How does a binder grip a patch where greasy side chains lie among acidic ones, largely on loops? This site on the acyl carrier protein of Pseudoxanthomonas presents leucine, phenylalanine and isoleucine alongside aspartates and exposed backbone, and any polar group buried there gives up its bonds to water.

The target sequence is: MPQKQQIKEFILQNFLFSDDPSAVGDQDSLIQGGIIDSTGIHELVFFLEDAFKLQIAAEEMTPANFDTIQTVDAFVSRKLAVAV

The starting binder is a nanobody: DVQLVESGGGLVQPGGSLRLSCAASGFTSGIISMGWFRQAPGKEREFIGAINVRSGRLFYAVSVKGRFTISRDNSKNTLYLQMNSLRPEDTAVYYCAAFVKDSERNLVKFYWGQGTLVTVSS

The predicted pose of the binder on its target:
Amino acid sequence: MPQKQQIKEFILQNFLFSDDPSAVGDQDSLIQGGIIDSTGIHELVFFLEDAFKLQIAAEEMTPANFDTIQTVDAFVSRKLAVAV
Amino acid sequence: DVQLVESGGGLVQPGGSLRLSCAASGFTSGIISMGWFRQAPGKEREFIGAINVRSGRLFYAVSVKGRFTISRDNSKNTLYLQMNSLRPEDTAVYYCAAFVKDSERNLVKFYWGQGTLVTVSS
């Protein structure tokens, strides 16, 4: 399964209660509209750490890294590149 | 421009039933899902359940599964929560919520109602 698709499916199911990939665009803000708040960022981080075997520092839990599906996907890719 | 108004709260005895309604207005399109949350005094907000508007798929928290039922009337744009076998721990303010794609602003939005109080006490 593609990495972005796995991230998108988690966000759809857990924050939007949807199984339709067209319900949200990859560049739609998740934070500005209140879908993901600070608690939601922690829930997403727990998922990412488990699914991709990452460690994510508190300083990395920022809106810049988690505001959209696209930025979350890019962040995970950067973490995986360093983890090697 | 989006408004959610809950009604149907009140006092009910343990083991009783109550039906909450949520009237939605101001929505044009982009509703992804609607749901119910609750918050008891001094506690964090708790997810109760939701319905996906397009598919009709239902989601329930474990704490209410089998006791609460969510339904929606598309013709009236109304969300319902049927609560059966009520317990004192179900006492809370119940909030209707909507999850909406705002294509003009390229974001997804979360909307809450003002809440309706449900008290379960003998």

All structures and outcomes described here are computed predictions, and none comes from an experiment. Numbering runs sequentially along each chain, without an antibody scheme. Each variant is compared with the parent sequence, meaning the best design so far, and residues belong to the binder unless assigned to the target.

Initially, the binder's CDR1 and CDR2 loops gather around target Leu16 and Phe17, with Arg54 and Arg57 pairing with target Asp20 and Asp19, respectively. CDR3 adds hydrophobic contacts and backbone hydrogen bonds.

## Val108Gln

Can glutamine replace this CDR3 valine? Val108Gln is far inferior by the score. Valine nestles among target Leu16, Val24, Leu30 and Ile35 while its backbone bonds to that of target Ser29. The variant has no reliable predicted placement, probably because a longer, polar side chain suits this greasy hollow poorly.

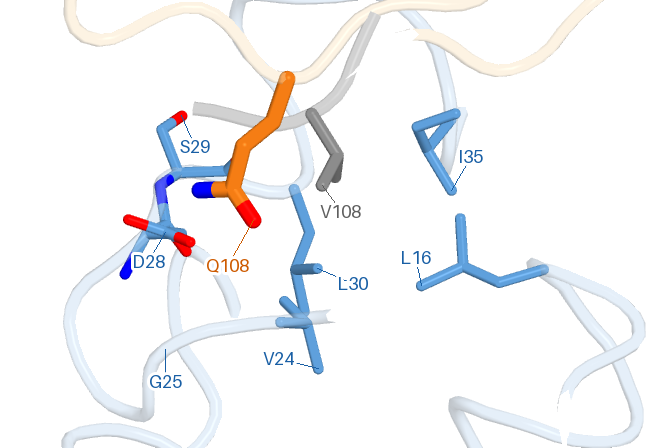
Val108Gln is overlaid on the parent's pose near target Leu16, Val24, Leu30 and Ile35, with the old side chain gray, the new one orange and target residues blue. Only one of the repeated predictions is pictured each time, with dashes for its possible hydrogen bonds; the discussion ignores those that don't recur across predictions.

## Ser33Ala

What happens when Ser33Ala removes a hydroxyl from CDR1? The model finds binding much less likely. Serine lies against target Phe17 and hydrogen-bonds to the backbone of target Leu16. With alanine, no dependable pose emerges, suggesting that this bond helps locate the binder.

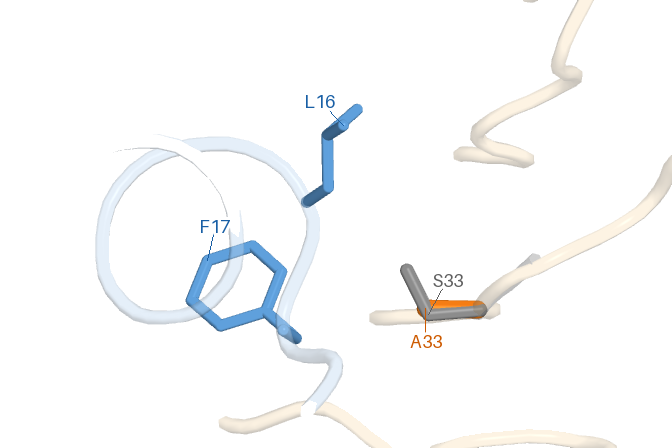
Ser33Ala is overlaid on the parent's pose beside target Leu16 and Phe17.

## Leu107Tyr

How does an aromatic ring fare at this CDR3 position? By the score, Leu107Tyr is inferior. Leucine and tyrosine both rest against target Ser29, so the contacts leave the decline unexplained.

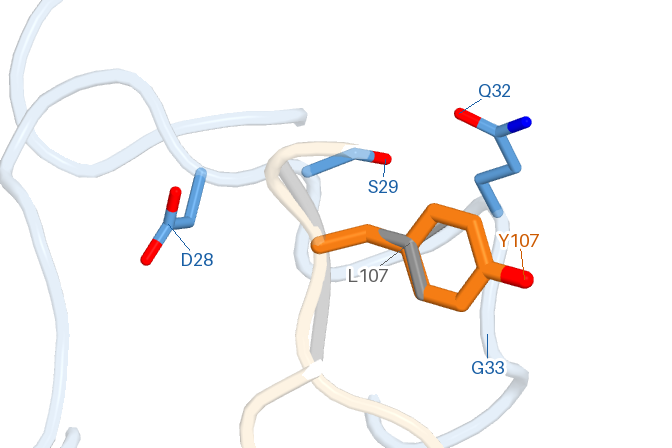
Leu107Tyr appears with target Asp28, Ser29, Gln32 and Gly33.

## Asn106Pro

What follows if Asn106Pro stiffens CDR3? The variant is far less likely to bind, by the model. Asn106 forms a backbone-to-backbone hydrogen bond with target Ser29, whereas the proline variant cannot be placed with confidence. Proline lacks an amide hydrogen and restricts the backbone, either of which could upset that pairing.

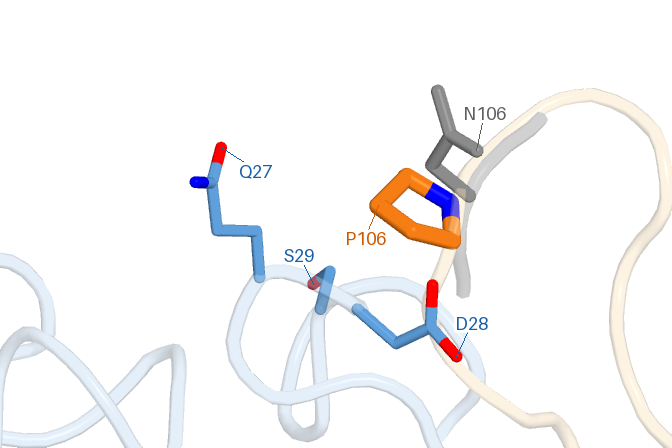
Asn106Pro is overlaid on the parent's pose near target Gln27, Asp28 and Ser29.

## Phe99Glu+Leu107Ser+Lys109Asp

Does a more polar, acidic CDR3 suit the site? Phe99Glu+Leu107Ser+Lys109Asp is greatly inferior by the score. In the parent sequence, Phe99 covers target Leu16, Phe17 and Ile35, while Leu107 and Lys109 meet target Ser29 and Gly33. The variant's placement is uncertain. Lost hydrophobic cover and added negative charge near an acidic target are plausible causes, but no single change can be blamed.

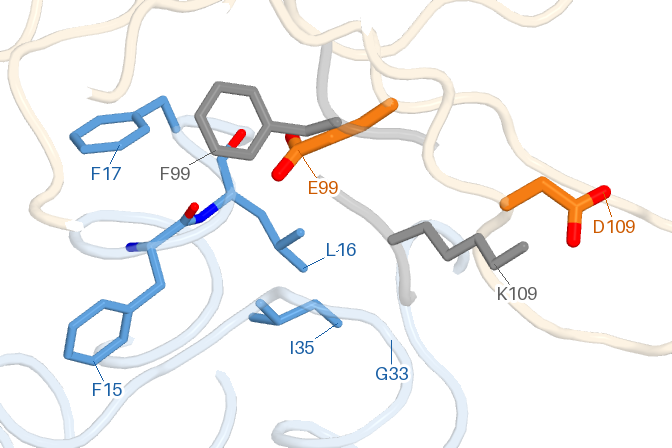
Phe99Glu and Lys109Asp appear with target Leu16, Phe17, Gly33 and Ile35.

## Val108Thr

Can threonine, with nearly the same shape, stand in for valine? Val108Thr makes binding far less likely in the model. Valine's fit among target Leu16, Val24, Leu30 and Ile35 gives way to an unresolved pose. Since a hydroxyl merely replaces a methyl, the likely cost is burying a polar group.

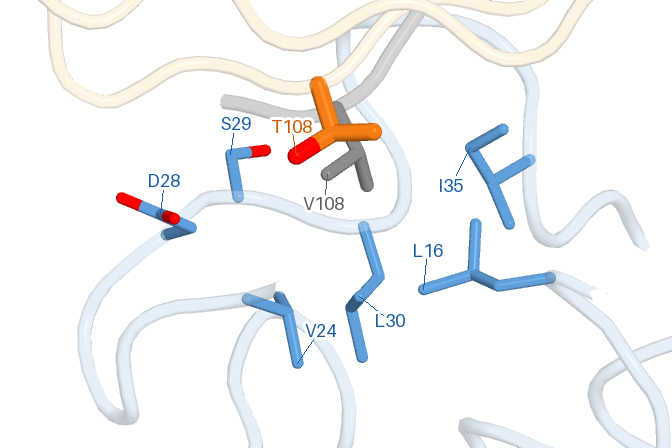
Val108Thr is overlaid on the parent's pose among target Leu16, Val24, Leu30 and Ile35.

## Ile32Leu+Arg54Glu+Phe99Val

What comes of Ile32Leu+Arg54Glu+Phe99Val, one change in each CDR? The combination is inferior by the score. Leu32 keeps target Ala23 but loses target Leu16, Glu54 puts a like charge beside target Asp20 in place of a salt bridge, and Val99 only grazes the hydrophobic patch. Elsewhere, Val108 loses target Leu30 and Glu44 gains a hydrogen bond to target Thr39. Any of the changes could contribute.

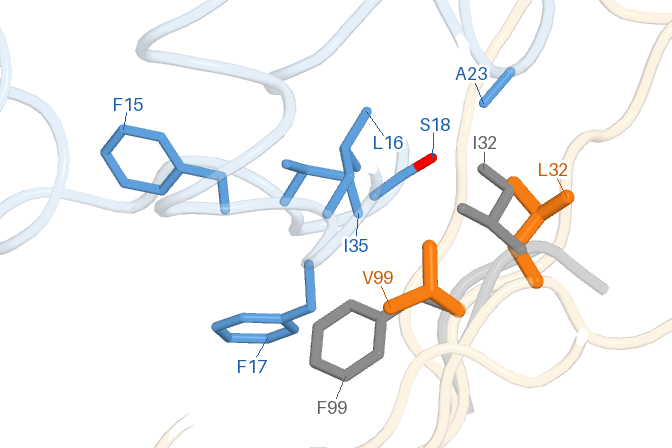
Phe99Val and Ile32Leu appear with target Leu16, Phe17, Ala23 and Ile35.

## Asn52Asp

How does Asn52Asp, which adds a negative charge to CDR2, compare? It is superior by the score and becomes the parent sequence. Asparagine bonds to target Ser18 and the backbone of target Phe17. Aspartate keeps the serine bond and accepts one from the backbone of target Asp19. Ser55 also gains a bond to that aspartate, and Phe59 reaches target Gln13 and Ser18, although Ile32 loses target Leu16. This network apparently outweighs the closeness of two acids.

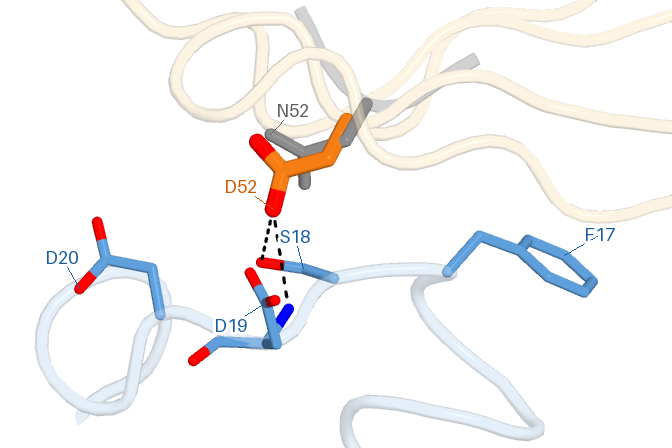
Asn52Asp appears with target Phe17, Ser18, Asp19 and Asp20.

## Ile51Gln+Lys101Ser+Phe110Ile

What does Ile51Gln+Lys101Ser+Phe110Ile do across CDR2 and CDR3? The model rates it more likely to bind, and all three changes join the parent sequence. Position 51 stays marginal to target Phe17, and Ser101 gives up a salt bridge to target Asp28. Ile110 retains the backbone bond to target Gly33 and adds contact with target Gly34, while Ile32 regains target Leu16. Better packing may explain the gain, but the credit belongs to the set.

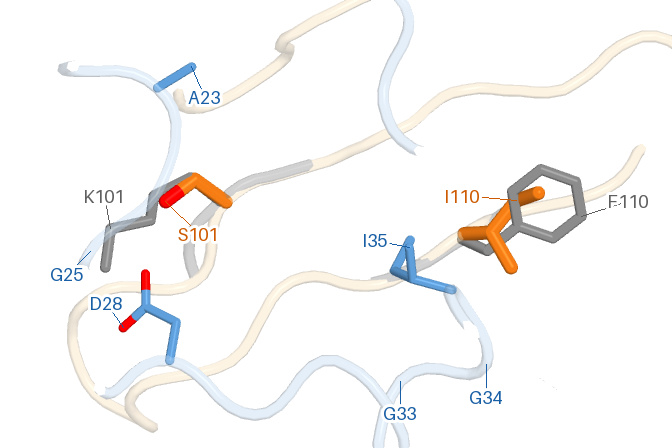
Phe110Ile and Lys101Ser appear with target Ala23, Asp28, Gly33 and Gly34.

## Phe99Ile

Must position 99 be aromatic? Phe99Ile is about level by the score and is not carried forward. Isoleucine reaches the same target residues, Leu16, Phe17 and Ile35, though Ile32 and Val108 lose touch with that leucine. A sizable hydrophobic side chain seems sufficient.

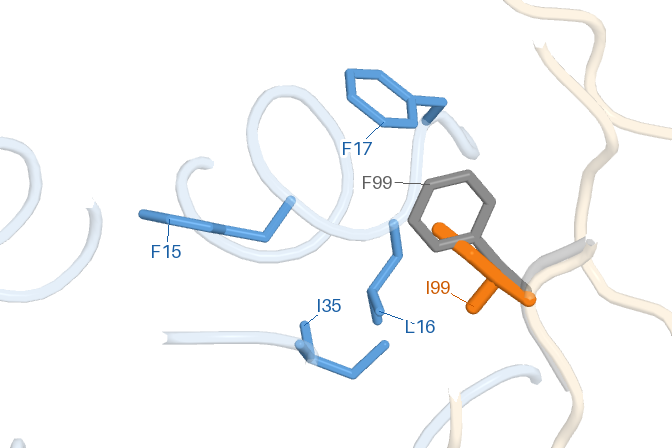
Phe99Ile appears with target Phe15, Leu16, Phe17 and Ile35.

## Ser33Gly+Ser55Asp+Ser101Arg

What if Ser33Gly+Ser55Asp+Ser101Arg replaces a serine in every CDR? Predicted binding becomes much less likely. Gly33 lacks the bond to target Leu16, and Asp55 loses the one to target Asp19. The binder sits differently, with Arg101 bonding to target Asn14 and pairing with target Glu43. These new contacts evidently fail to compensate, though which change drives the shift is unclear.

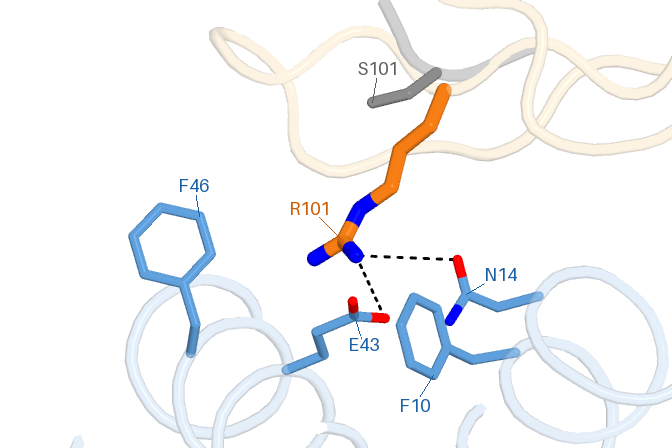
Ser101Arg appears near target Asn14 and Glu43, with the parent overlaid on the new pose.

## Lys109Glu

Does reversing this CDR3 charge matter? Lys109Glu is about as likely to bind, by the model, and lysine stays. Either residue lies against target Gly33, although Val108 loses target Val24 in the variant. With no salt bridge at stake, charge appears unimportant here.

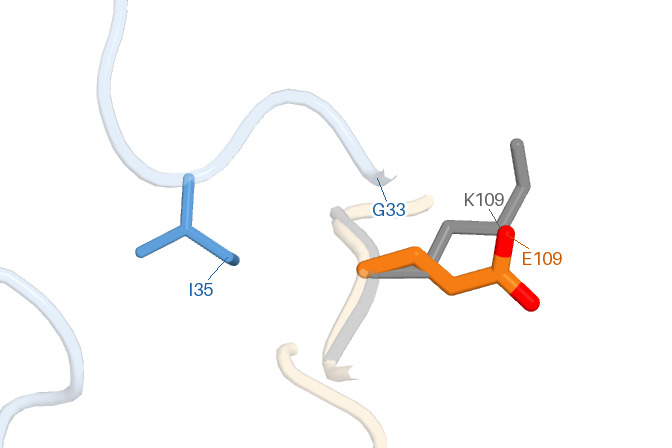
Lys109Glu appears with target Gly33 and Ile35.

## Ser33Ala+Phe99Gly+Leu107Arg

How do two smaller residues and an added positive charge fare together? By the score, Ser33Ala+Phe99Gly+Leu107Arg is far inferior. In an altered pose, Ala33 still meets target Phe17 but lacks the bond to target Leu16, Gly99 hardly reaches the hydrophobic patch, and position 107 trades target Ser29 for target Gly34. Ser33Ala is damaging alone in the starting design, but the other changes may add to the loss.

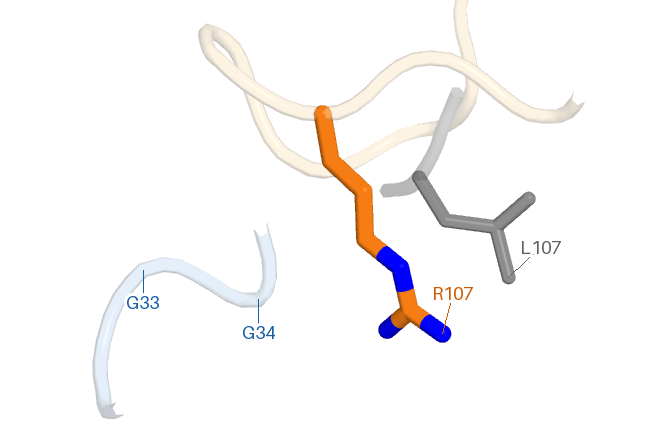
Leu107Arg appears near target Gly33 and Gly34, with the parent overlaid on the new pose.

## Val108Leu

Is a larger hydrophobic residue welcome at position 108? Val108Leu is less likely to bind, according to the model. Leucine preserves the backbone bond to target Ser29 and contact with target Val24 and Ile35, but exchanges target Leu16 and Leu30 for target Asp28. The milder penalty than with polar replacements suggests that the hollow selects for greasiness first and shape second.

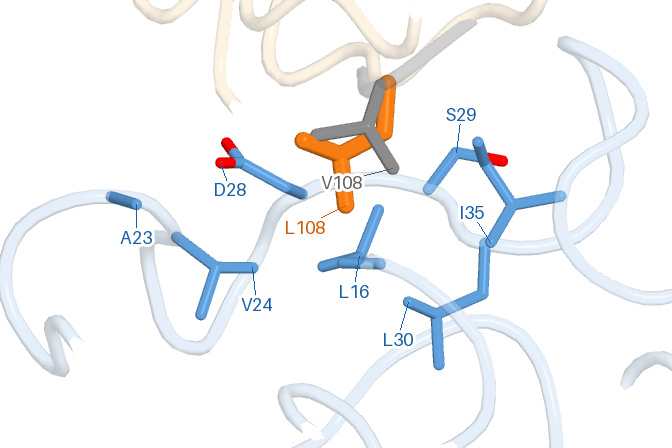
Val108Leu appears with target Leu16, Val24, Asp28, Leu30 and Ile35.

## Ile110Arg

What does a long, charged side chain do at this CDR3 position? Ile110Arg leaves the score essentially unchanged, so isoleucine remains. The backbone bond to target Gly33 persists, packing against target Gly34 becomes a hydrogen bond to its backbone, and Ile32 loses target Leu16. The two ways of meeting this loop seem comparable.

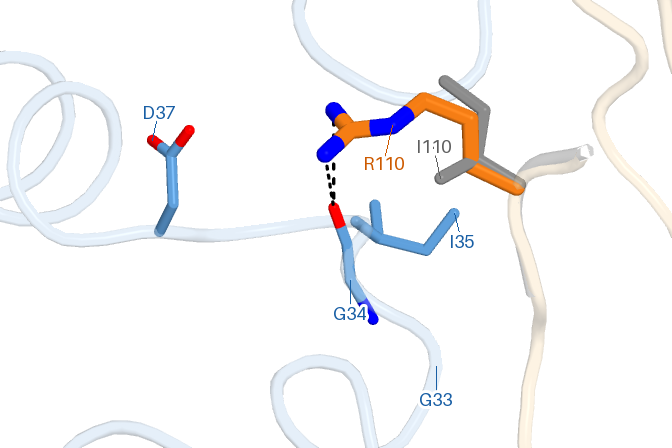
Ile110Arg appears with target Gly33, Gly34, Ile35 and Asp37.

## Asp52Asn+Phe99Ile+Ile110Arg

Where does Asp52Asn+Phe99Ile+Ile110Arg leave the design? It is inferior by the score. Ile99 keeps its hydrophobic partners and Arg110 its backbone bond, but Asn52 bonds to target Phe17 instead of target Ser18 and Asp19. Ser55, Phe59 and Ile32 lose target Asp19, Gln13 and Leu16, respectively. Because the other two changes are neutral singly, the return to asparagine is the likeliest cause, though a joint effect is possible.

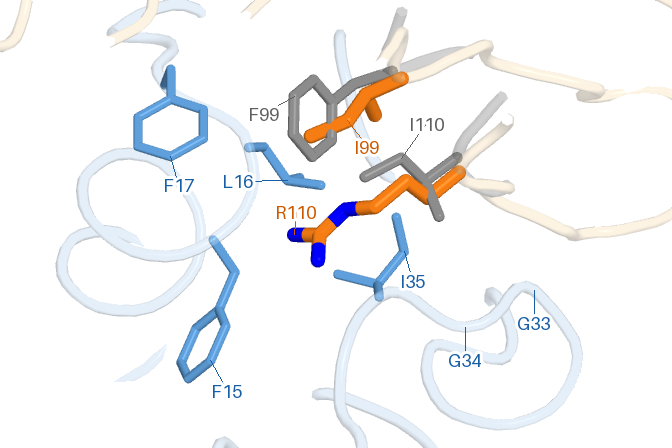
Phe99Ile and Ile110Arg appear with target Leu16, Phe17, Gly33, Gly34 and Ile35.

## Phe59Trp

How does a bigger ring in CDR2 compare? The model finds Phe59Trp about equally likely to bind, and phenylalanine is retained. Both rings lie against target Gln13, Phe17 and Ser18, so the added surface finds no new partner.

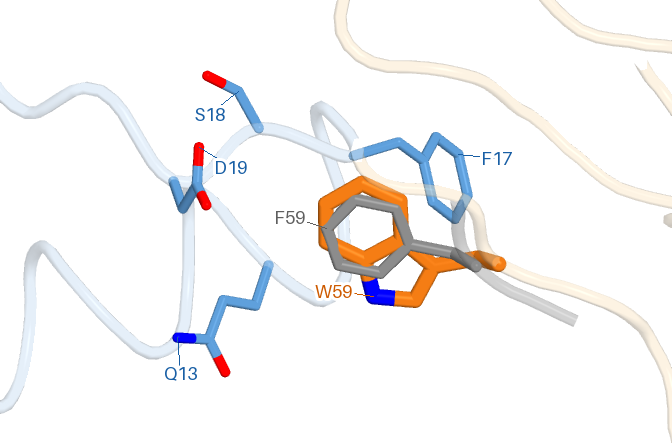
Phe59Trp appears with target Gln13, Phe17, Ser18 and Asp19.

## Asn106Lys

Can position 106 take a lysine? Asn106Lys roughly ties by the score and is not adopted. The backbone bond to target Ser29 survives. Set beside the proline variant, this suggests that the main chain matters more here than the side chain.

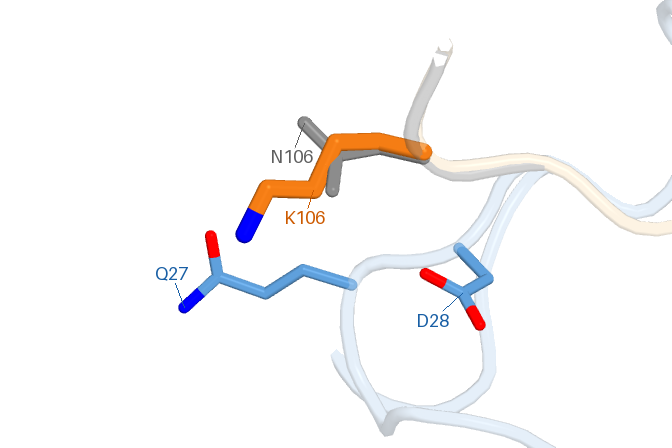
Asn106Lys appears with target Gln27 and Asp28.

## Ser33Thr

What happens when Ser33Thr keeps the hydroxyl and adds a methyl? Binding is less likely, by the model. Threonine retains serine's contacts and adds a bond to the backbone of target Phe17. However, Ile32 and Val108 lose target Leu16, and Phe59 loses target Gln13, so the extra bulk may loosen the surrounding fit.

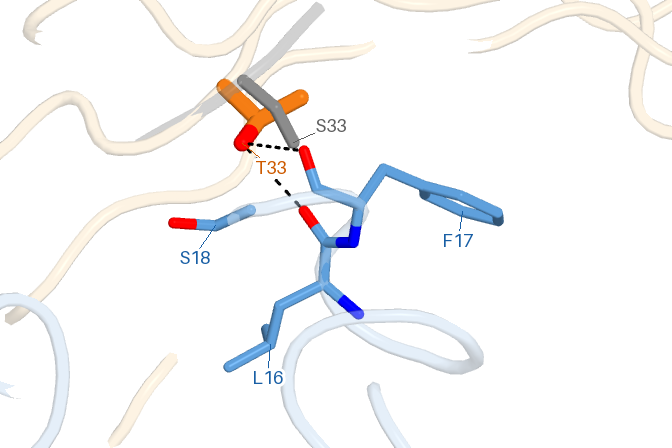
Ser33Thr appears with target Leu16, Phe17 and Ser18.

## What the predictions favor

The best design overall carries Ile51Gln+Asn52Asp+Lys101Ser+Phe110Ile. It is far superior to the start by the score, and its interface is predicted with confidence.

Its sequence is: DVQLVESGGGLVQPGGSLRLSCAASGFTSGIISMGWFRQAPGKEREFIGAQDVRSGRLFYAVSVKGRFTISRDNSKNTLYLQMNSLRPEDTAVYYCAAFVSDSERNLVKIYWGQGTLVTVSS

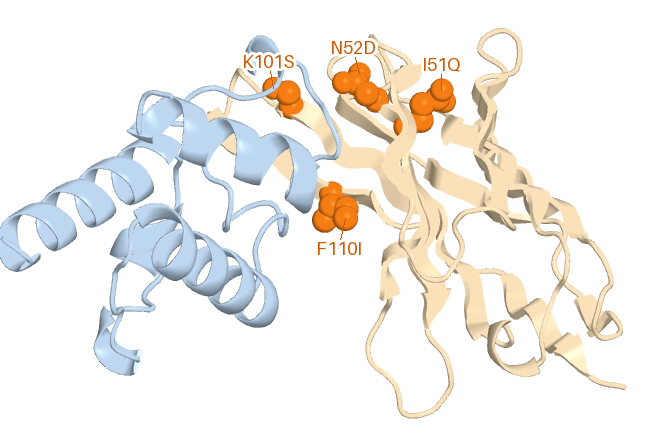
The whole final complex shows the target in pale blue, the binder in pale orange and the side chains that differ from the start as orange spheres.

The predictions favor a closely fitted hydrophobic center. Valine is the best residue tried at position 108, against target Leu16, Val24, Leu30 and Ile35. Phenylalanine or isoleucine serves at 99, and phenylalanine or tryptophan at 59. Phe47 and Ala50 also meet target Phe17, but their importance is untested.

Around that center, the model prefers short hydrogen-bonding side chains: serine at 33 for the backbone of target Leu16, and aspartate at 52 for target Ser18 and Asp19. Arg54 and Arg57 supply salt bridges, though no variant isolates their value. CDR3 pairs its backbone with target Ser29 and Gly33, and tolerates charged replacements at 106, 109 and 110.

The predictions argue against polar or larger residues at 108, removing the hydroxyl or adding bulk at 33, proline at 106 and tyrosine at 107. Small or acidic residues at 99 also look unfavorable, although that evidence comes only from combined changes.